The target is the phasin domain-containing protein from Arhodomonas aquaeolei.

Target sequence: METGPETPSMPRPDWSAMLTPQRELMEAWLGFAEQLTRLHMDTMRRCMELALEETRCMMAVHDERSLQDYWQHQRGFLEELDTTIGQELQGVRSLGERLAREVTHTAPAGEGETRANDAA

Starting nanobody, numbered sequentially along the chain: EVQLVESGGGQVETGGSLRLSCQASGSTDSISRMAWFRQRPGKEREFVATIATYDGYITYGSSVKGRFTISRDNAKSTVYLQMNSLKPEDTAVYYCYAYAAGGYSWGQGTQVTVSS

This is the structural model for those sequences.
């Protein structure tokens, strides 16, 4: 019924090409996890530094002048806390968007023909 | 004990730039934070910018973000405030602030006047 193809020399399967989409997905996830971990550790460290400084500032209050100084320090503390949290949230969003782009660009081999029409 | 000396204040036209300096002396190794505050006429002292000495983390007040830049020279225990795109609302006495082990330190202040 079906005539088989001639027996030309078949190229060997390229293990790297067959596994490339899976490896790219794994590398994307590992990169995301590493960068997210670094982001969280930096944020936690900064929050701990702020908490320790805040405690020391509170302990330095002993008269009306030092209370006024503490009040002024609090204004900077609140801005830094807000900035730290905002940068964490933006960092998480950016990492998630990057991962999503990398995952959607790692198409199964079925689309490789159209995108690689130039032998790329 | 930390002593702070500001310099660089003056008069400038709207849209101009100034660079403030604050030199710390004394027990500067105990400084964990340096900052700039300002007191506009008839207003309470308000936060402008801060830099943590350990990792150089920088925070700005919302009214100056994008226009002012704080930086630090660790070797000289000096902090700078580069003020660009100045507005008449930036007219104030600018104070240098440092937090060190056991206490708060303020400079004498430097006047910045932005003319229309």
């Amino acid at each position: 019924m079906e005539t088989g193809p001639e027996t030309p020399s078949m190229p060997r399967p390229d293990w790297s090409a067959m596994l490339t989409p899976q490896r790219e997905l794994m590398e994307a996830w590992l990169g995301f996890a590493e960068q997210l971990t670094r982001l969280h550790m930096d944020t936690m460290r900064r929050c701990m530094e702020l908490a320790l400084e805040e405690t020391r500032c509170m302990m330095a209050v002993h008269d009306e002048r030092s209370l006024q100084d503490y009040w002024q320090h609090q204004r900077g503390f609140l801005e830094e806390l807000d900035t730290t949290i905002g940068q964490e949230l933006q960092g998480v969003r950016s990492l998630g968007e990057r991962l999503a782009r990398e995952v959607t660009h790692t198409a199964p081999a079925g689309e490789g023909e159209t995108r690689a029409n130039d032998a790329a | 004990e930390v002593q702070l000396v500001e310099s660089g204040g003056g008069q400038v036209e709207t849209g101009g730039s100034l660079r403030l300096s604050c030199q710390a002396s004394g027990s500067t190794d105990s400084i964990s934070r340096m900052a700039w505050f300002r007191q506009r006429p008839g207003k309470e002292r308000e936060f402008v910018a801060t830099i943590a000495t350990y990792d150089g983390y920088i925070t700005y007040g919302s009214s100056v973000k994008g226009r002012f830049t704080i930086s630090r020279d660790n070797a000289k225990s000096t902090v700078y405030l580069q003020m660009n795109s100045l507005k008449p609302e930036d007219t104030a006495v600018y104070y240098c602030y440092a937090y060190a082990a056991g206490g708060y330190s303020w400079g004498q202040g430097t006047q910045v006047t932005v003319s229309s």

All structures and outcomes below are computational predictions, evaluated at the binding interface, and none is a measurement.

The mutant T53I+Y54S+Y99S is expected to reduce affinity sharply. Binder Thr53 and Tyr54 make little contact, but Tyr99 in CDR3 lies against target Glu53, Arg56, Cys57 and His73 and hydrogen-bonds to the target backbone. Serine probably cannot span this patch, although the mutant has no reliable binding mode to inspect.

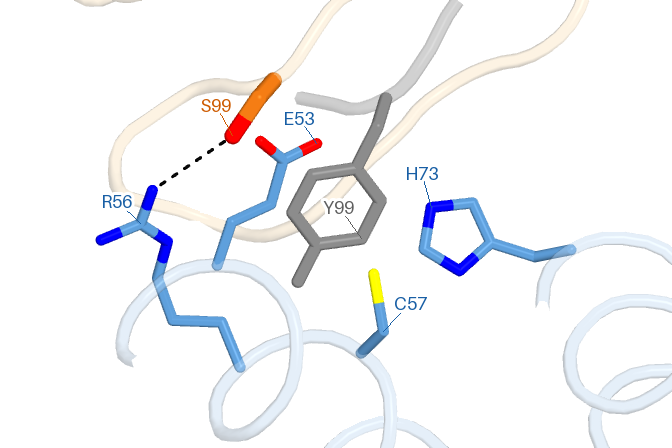
Y99S beside target Glu53, Arg56, Cys57 and His73, with the old side chain gray, the new one orange and target residues blue. Here and below, any dashes link polar atoms that lie close in one sampled model; the text follows the consensus of the predictions, so the two can differ.

For R33L+D55E+Y99I, the prediction is reduced affinity. In the starting design, CDR1 Arg33 forms salt bridges with target Glu53 and Glu80, and CDR2 Asp55 with target Arg45 and Arg46. The mutant docks differently, with its Leu33 and Ile99 against target Trp71. The new hydrophobic contacts appear to be a poor exchange for those charge pairs.

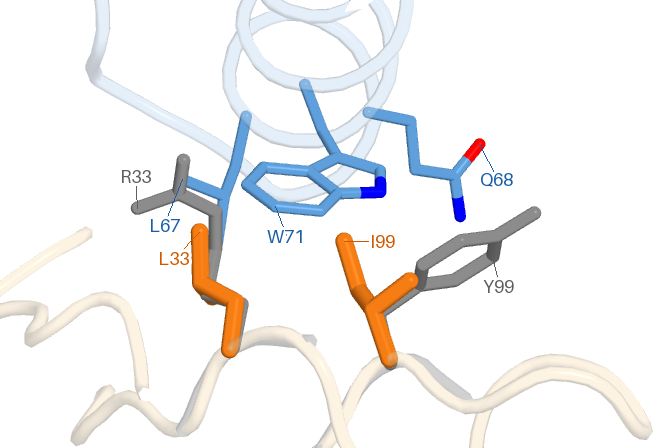
Y99I and R33L near target Leu67, Gln68 and Trp71, with the old binder superimposed on the new pose.

T59V+Y97I is expected to reduce affinity greatly. CDR2 Thr59 rests against target Glu79 and Glu80, while CDR3 Tyr97 contacts and hydrogen-bonds to target His73. Both edits remove a hydroxyl and leave a purely hydrocarbon side chain facing polar residues, which may be why no dependable complex emerges.

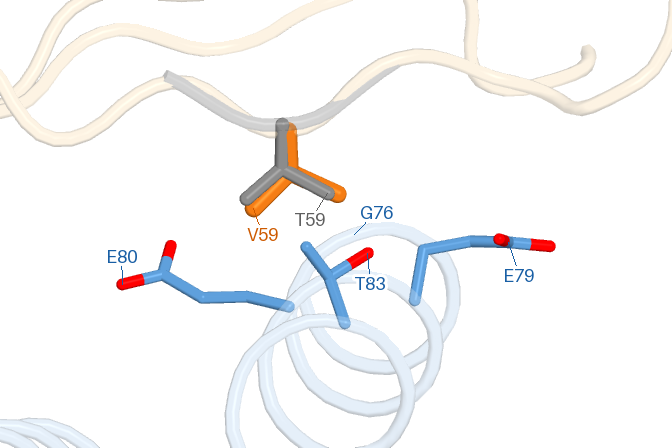
T59V with target Gly76, Glu79, Glu80 and Thr83.

With S32K+Y99G+A100V, a large reduction in affinity is predicted. Binder Ser32 only grazes target Glu53, and binder Ala100 has no stable partner. Glycine removes the ring contacts of Tyr99 and may loosen CDR3, but the mutant's placement is uncertain and the edits cannot be separated.

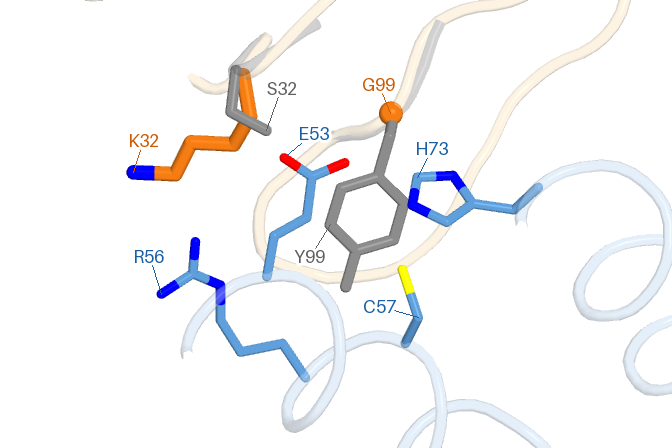
Y99G and S32K beside target Glu53, Arg56, Cys57 and His73.

The CDR2 mutant Y54P+Y57V is expected to reduce affinity markedly. Binder Tyr57 lies against target Arg46 and Glu80 and hydrogen-bonds to Gln87. Valine is probably too short to do the same, and proline may distort the loop. No well-defined complex is available to distinguish these possibilities.

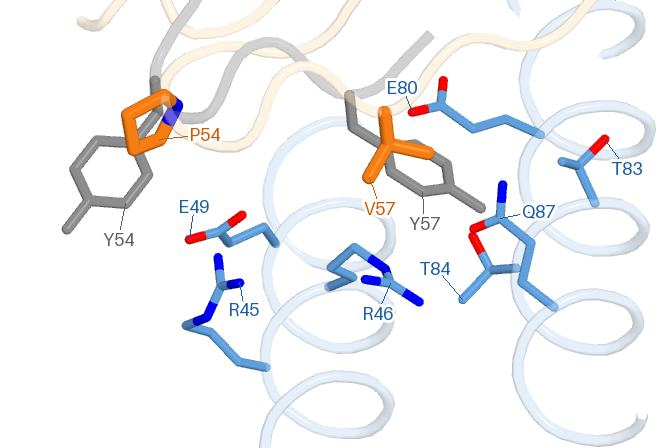
Y57V and Y54P with target Arg45, Arg46, Glu49, Glu80 and Gln87.

Y57F+Y104N is predicted to reduce affinity steeply, leaving the binding mode unresolved. Phenylalanine keeps the ring at binder position 57 and loses only the hydroxyl. Asparagine is the more drastic change, replacing a CDR3 tyrosine that touches target Cys57, Ala60, Asp69 and Tyr70 and bonds to the Cys57 backbone. The starting design remains the current lead.

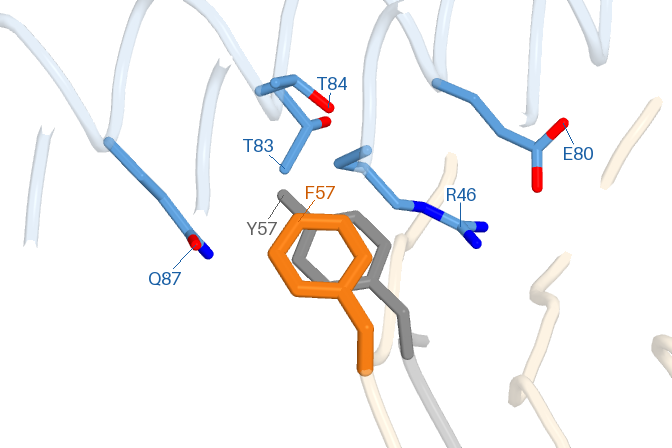
Y57F among target Arg46, Glu80, Thr83, Thr84 and Gln87.

D29S+A52W+T59N is expected to enhance affinity and becomes the current lead. Where CDR2 Ala52 had no lasting contact, tryptophan reaches target Arg46, Glu49 and Leu50. Its broad ring plausibly suits both the leucine and the aliphatic stems of the charged residues. Binder Asn59 exchanges threonine's contacts with target Glu79 and Glu80 for hydrogen bonds to Thr83 and Thr84, natural partners for an amide. Binder position 29 has no steady contact before or after. The nanobody also shifts, and its Tyr97 loses the hydrogen bond to target His73.

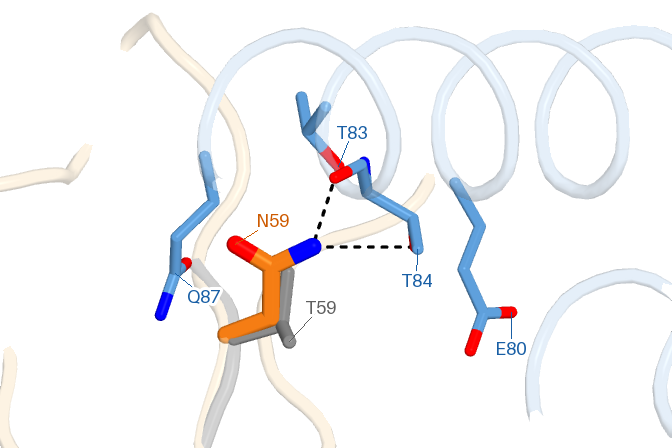
T59N with target Glu80, Thr83, Thr84 and Gln87, the old binder superimposed on the new pose.

Adding Y97K+Y104H is expected to reduce affinity greatly. In the current lead, binder Tyr97 hydrogen-bonds to target Glu53, and binder Tyr104 covers target Cys57 and Ala60. Lysine could in principle pair with the glutamate, whereas the smaller histidine may cover its patch less well. The mutant cannot be placed reliably enough to tell.

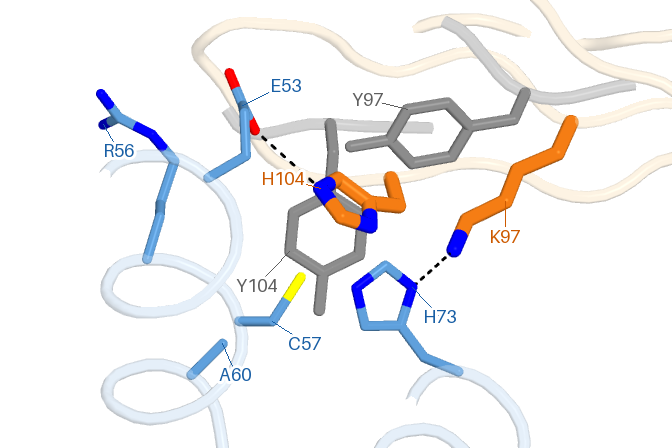
Y104H and Y97K near target Glu53, Arg56, Cys57, Ala60 and His73.

W52A+N59T restores two starting residues and is predicted to reduce affinity sharply. Binder Ala52 gives up the contacts with target Arg46, Glu49 and Leu50. Binder Thr59 touches target Glu80 and Thr83 but lacks asparagine's hydrogen bonds. Because Ser29 is retained, the earlier gain appears to come from the CDR2 pair, though the share of each edit is unknown.

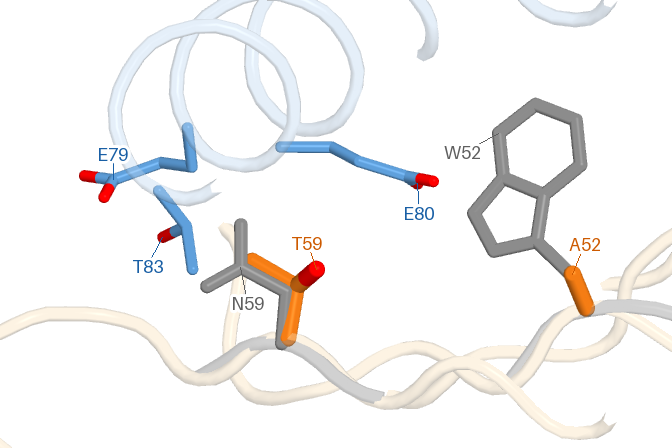
N59T and W52A with target Glu79, Glu80 and Thr83, the old binder superimposed on the new pose.

For T50R+Y57K+G102W, affinity is expected to fall a long way, and no clear docking arrangement emerges. Binder Thr50 and Gly102 only brush target Glu80 and Arg56, respectively, and may lack room for bulky replacements. Binder Lys57 also substitutes a positive charge for a ring lying against target Arg46 and Gln87, inviting repulsion from the arginine.

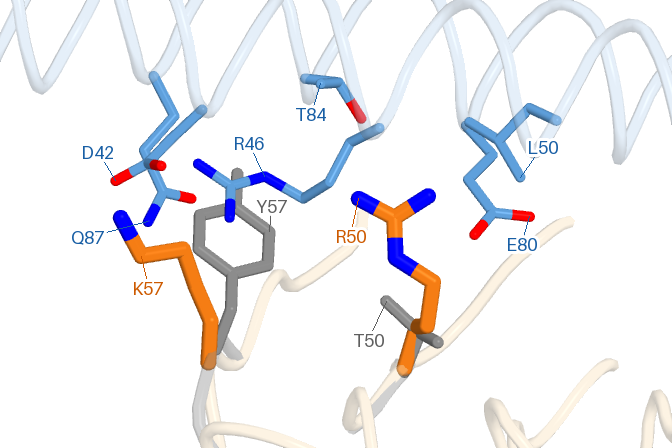
Y57K and T50R with target Asp42, Arg46, Leu50, Glu80, Thr84 and Gln87.

The CDR3 mutant Y97K+Y99A is expected to enhance affinity, and both edits join the current lead. Binder Lys97 replaces a hydrogen bond to target Glu53 with a salt bridge, while binder Ala99 surrenders nearly all of tyrosine's contact with target Glu53 and Arg56. In the framework, Arg45 gains a hydrogen bond to target His73, and Glu46 a salt bridge to target Arg75.

Tyr99 is therefore dispensable here, although every earlier mutant replacing it lost ground. The contrast with Y97K+Y104H suggests either that His104 was costly or that lysine needs the space Ala99 opens.

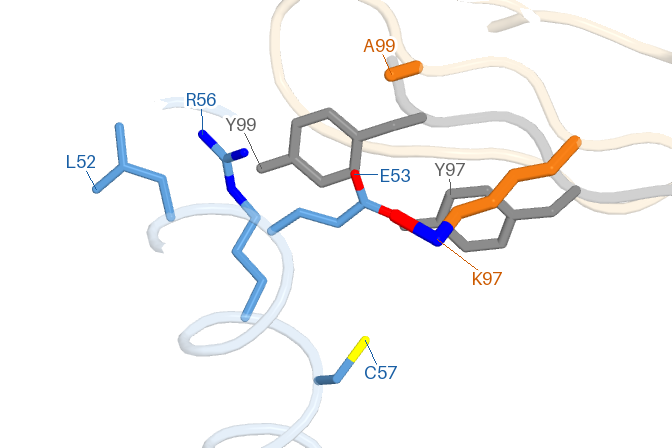
Y99A and Y97K beside target Leu52, Glu53, Arg56 and Cys57.

Y54K+I58L+K97R is predicted to reduce affinity substantially. The nanobody shifts, and its Arg97 pairs with target Glu80 instead of Glu53. Binder Lys54 loses a faint contact with target Arg45, while binder Leu58 preserves the backbone hydrogen bond to target Gln87. Positive charge at position 97 may thus be insufficient without the appropriate geometry, although the other edits could contribute.

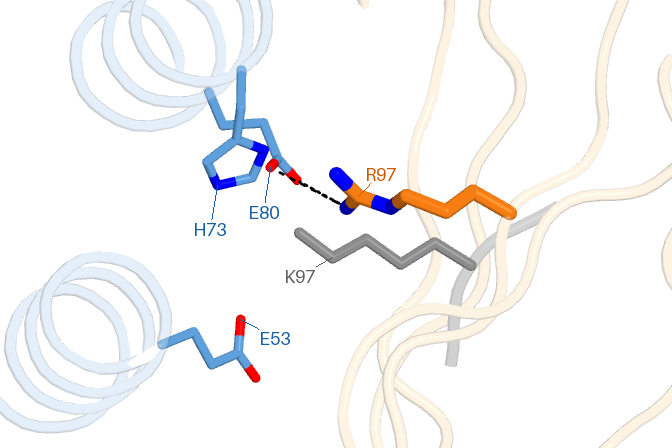
K97R with target Glu53, His73 and Glu80.

Y54R+Y57F is expected to leave affinity about unchanged and is not carried forward. Binder Phe57 still lies against target Arg46 and Gln87 without the hydrogen bond, and binder Arg54 approaches the like charge of target Arg45. The ring at position 57 seems to matter more than its hydroxyl, which points tentatively to Y104N as the liability in Y57F+Y104N.

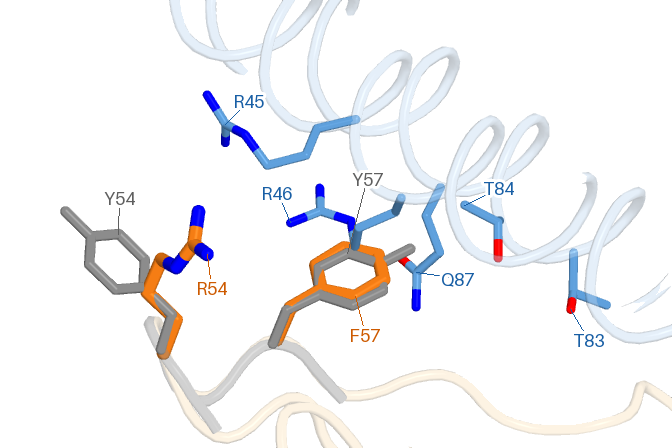
Y57F and Y54R near target Arg45, Arg46, Thr83, Thr84 and Gln87.

With D55E+N59Y, a large reduction in affinity is expected. Binder Asp55 forms a salt bridge with target Arg46 while lying near Asp42, so a longer acid may upset the balance of attraction and repulsion. Tyrosine at binder position 59 is probably too large to reproduce the bonds to target Thr83 and Thr84. Neither idea can be checked, as the mutant's position is poorly defined.

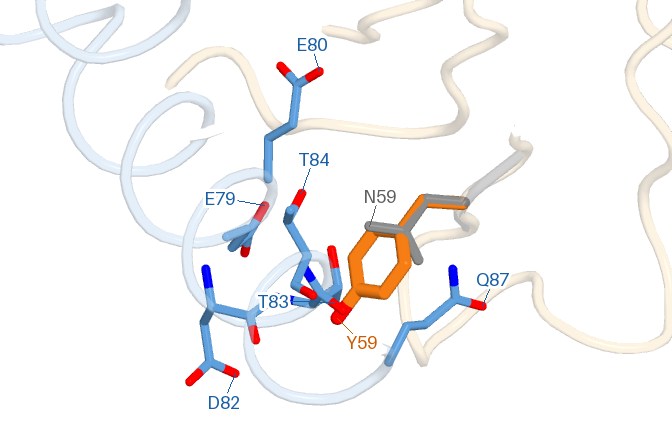
N59Y among target Glu79, Glu80, Asp82, Thr83, Thr84 and Gln87.

R33N+Y57E is predicted to reduce affinity severely and yields no trustworthy complex. Neutral asparagine cannot maintain the salt bridges from binder Arg33 to target Glu53 and Glu80. Glutamate at binder position 57 might attract target Arg46, but it sacrifices the ring that rests there.

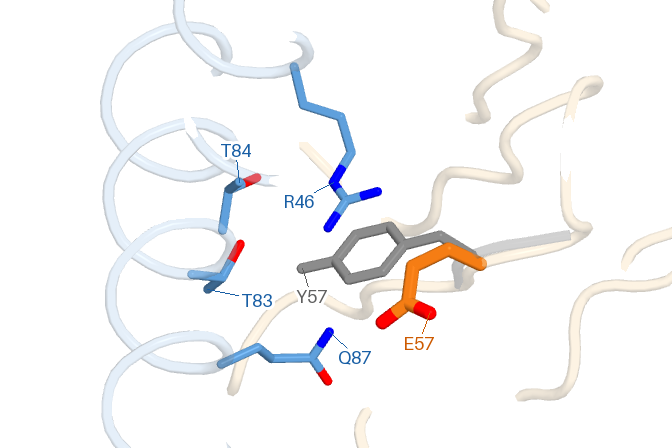
Y57E with target Arg46, Thr83, Thr84 and Gln87.

Y54W+G103R is expected to enhance affinity and is retained. CDR2 Tyr54 only skimmed target Arg45, whereas tryptophan lies against both Arg45 and Arg46, consistent with the preference of large aromatic rings for arginine. CDR3 Arg103 turns a marginal contact into packing against target Arg56 despite their like charges, and the backbone of binder Gly102 gains a hydrogen bond to the same residue. Either edit, or both, may account for the gain.

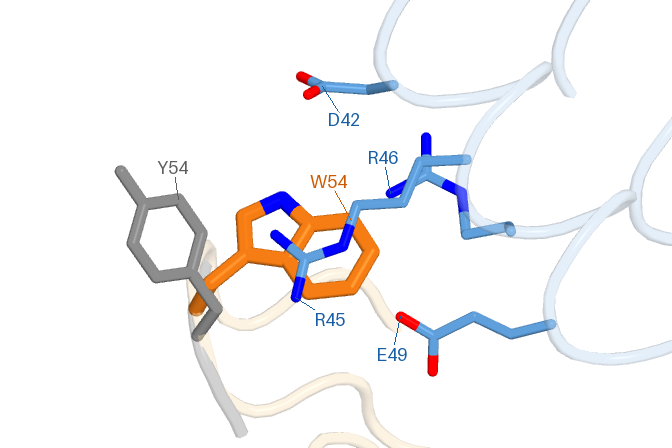
Y54W beside target Asp42, Arg45, Arg46 and Glu49.

The best design overall carries D29S+A52W+Y54W+T59N+Y97K+Y99A+G103R. Its interface is modelled with confidence, and its predicted affinity is far higher than that of the starting nanobody.

Final sequence: EVQLVESGGGQVETGGSLRLSCQASGSTSSISRMAWFRQRPGKEREFVATIWTWDGYINYGSSVKGRFTISRDNAKSTVYLQMNSLKPEDTAVYYCKAAAAGRYSWGQGTQVTVSS

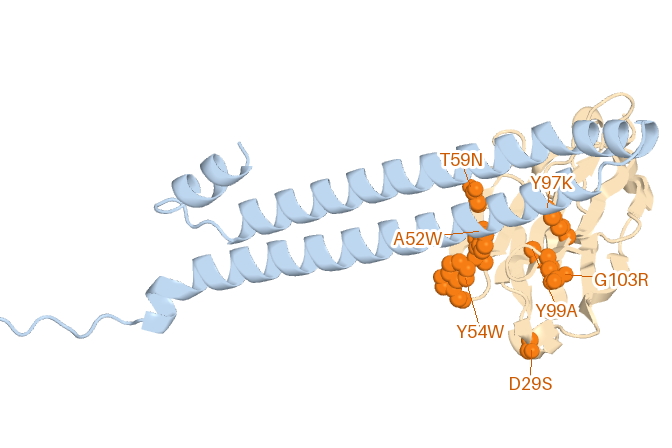
The whole final complex, with the target pale blue, the binder pale orange and side chains that differ from the start as orange spheres.

Against this charged, helical surface, the predictions favor aromatic rings in CDR2: Trp52 against target Arg46, Glu49 and Leu50, Trp54 against target Arg45 and Arg46, and tyrosine or phenylalanine at position 57 against target Arg46 and Gln87. They favor short polar residues alongside, with binder Asp55 pairing with target Arg46 and binder Asn59 bonding to target Thr83 and Thr84. Target Glu53 and Glu80 are met by binder Arg33, with Lys97 also reaching Glu53. Elsewhere in CDR3, position 99 can be small alongside Lys97, while Arg103 and Tyr104 supply packing. Framework Phe37, Arg45, Phe47 and Trp106 extend the interface along target Gln72 to Glu80.

Because the edits came in groups, the cautions are provisional. The predictions disfavor combinations that remove the charge at binder position 33, strip the ring from 52 or 57, replace Tyr104, enlarge Asp55 and Asn59, or exchange Lys97 for arginine.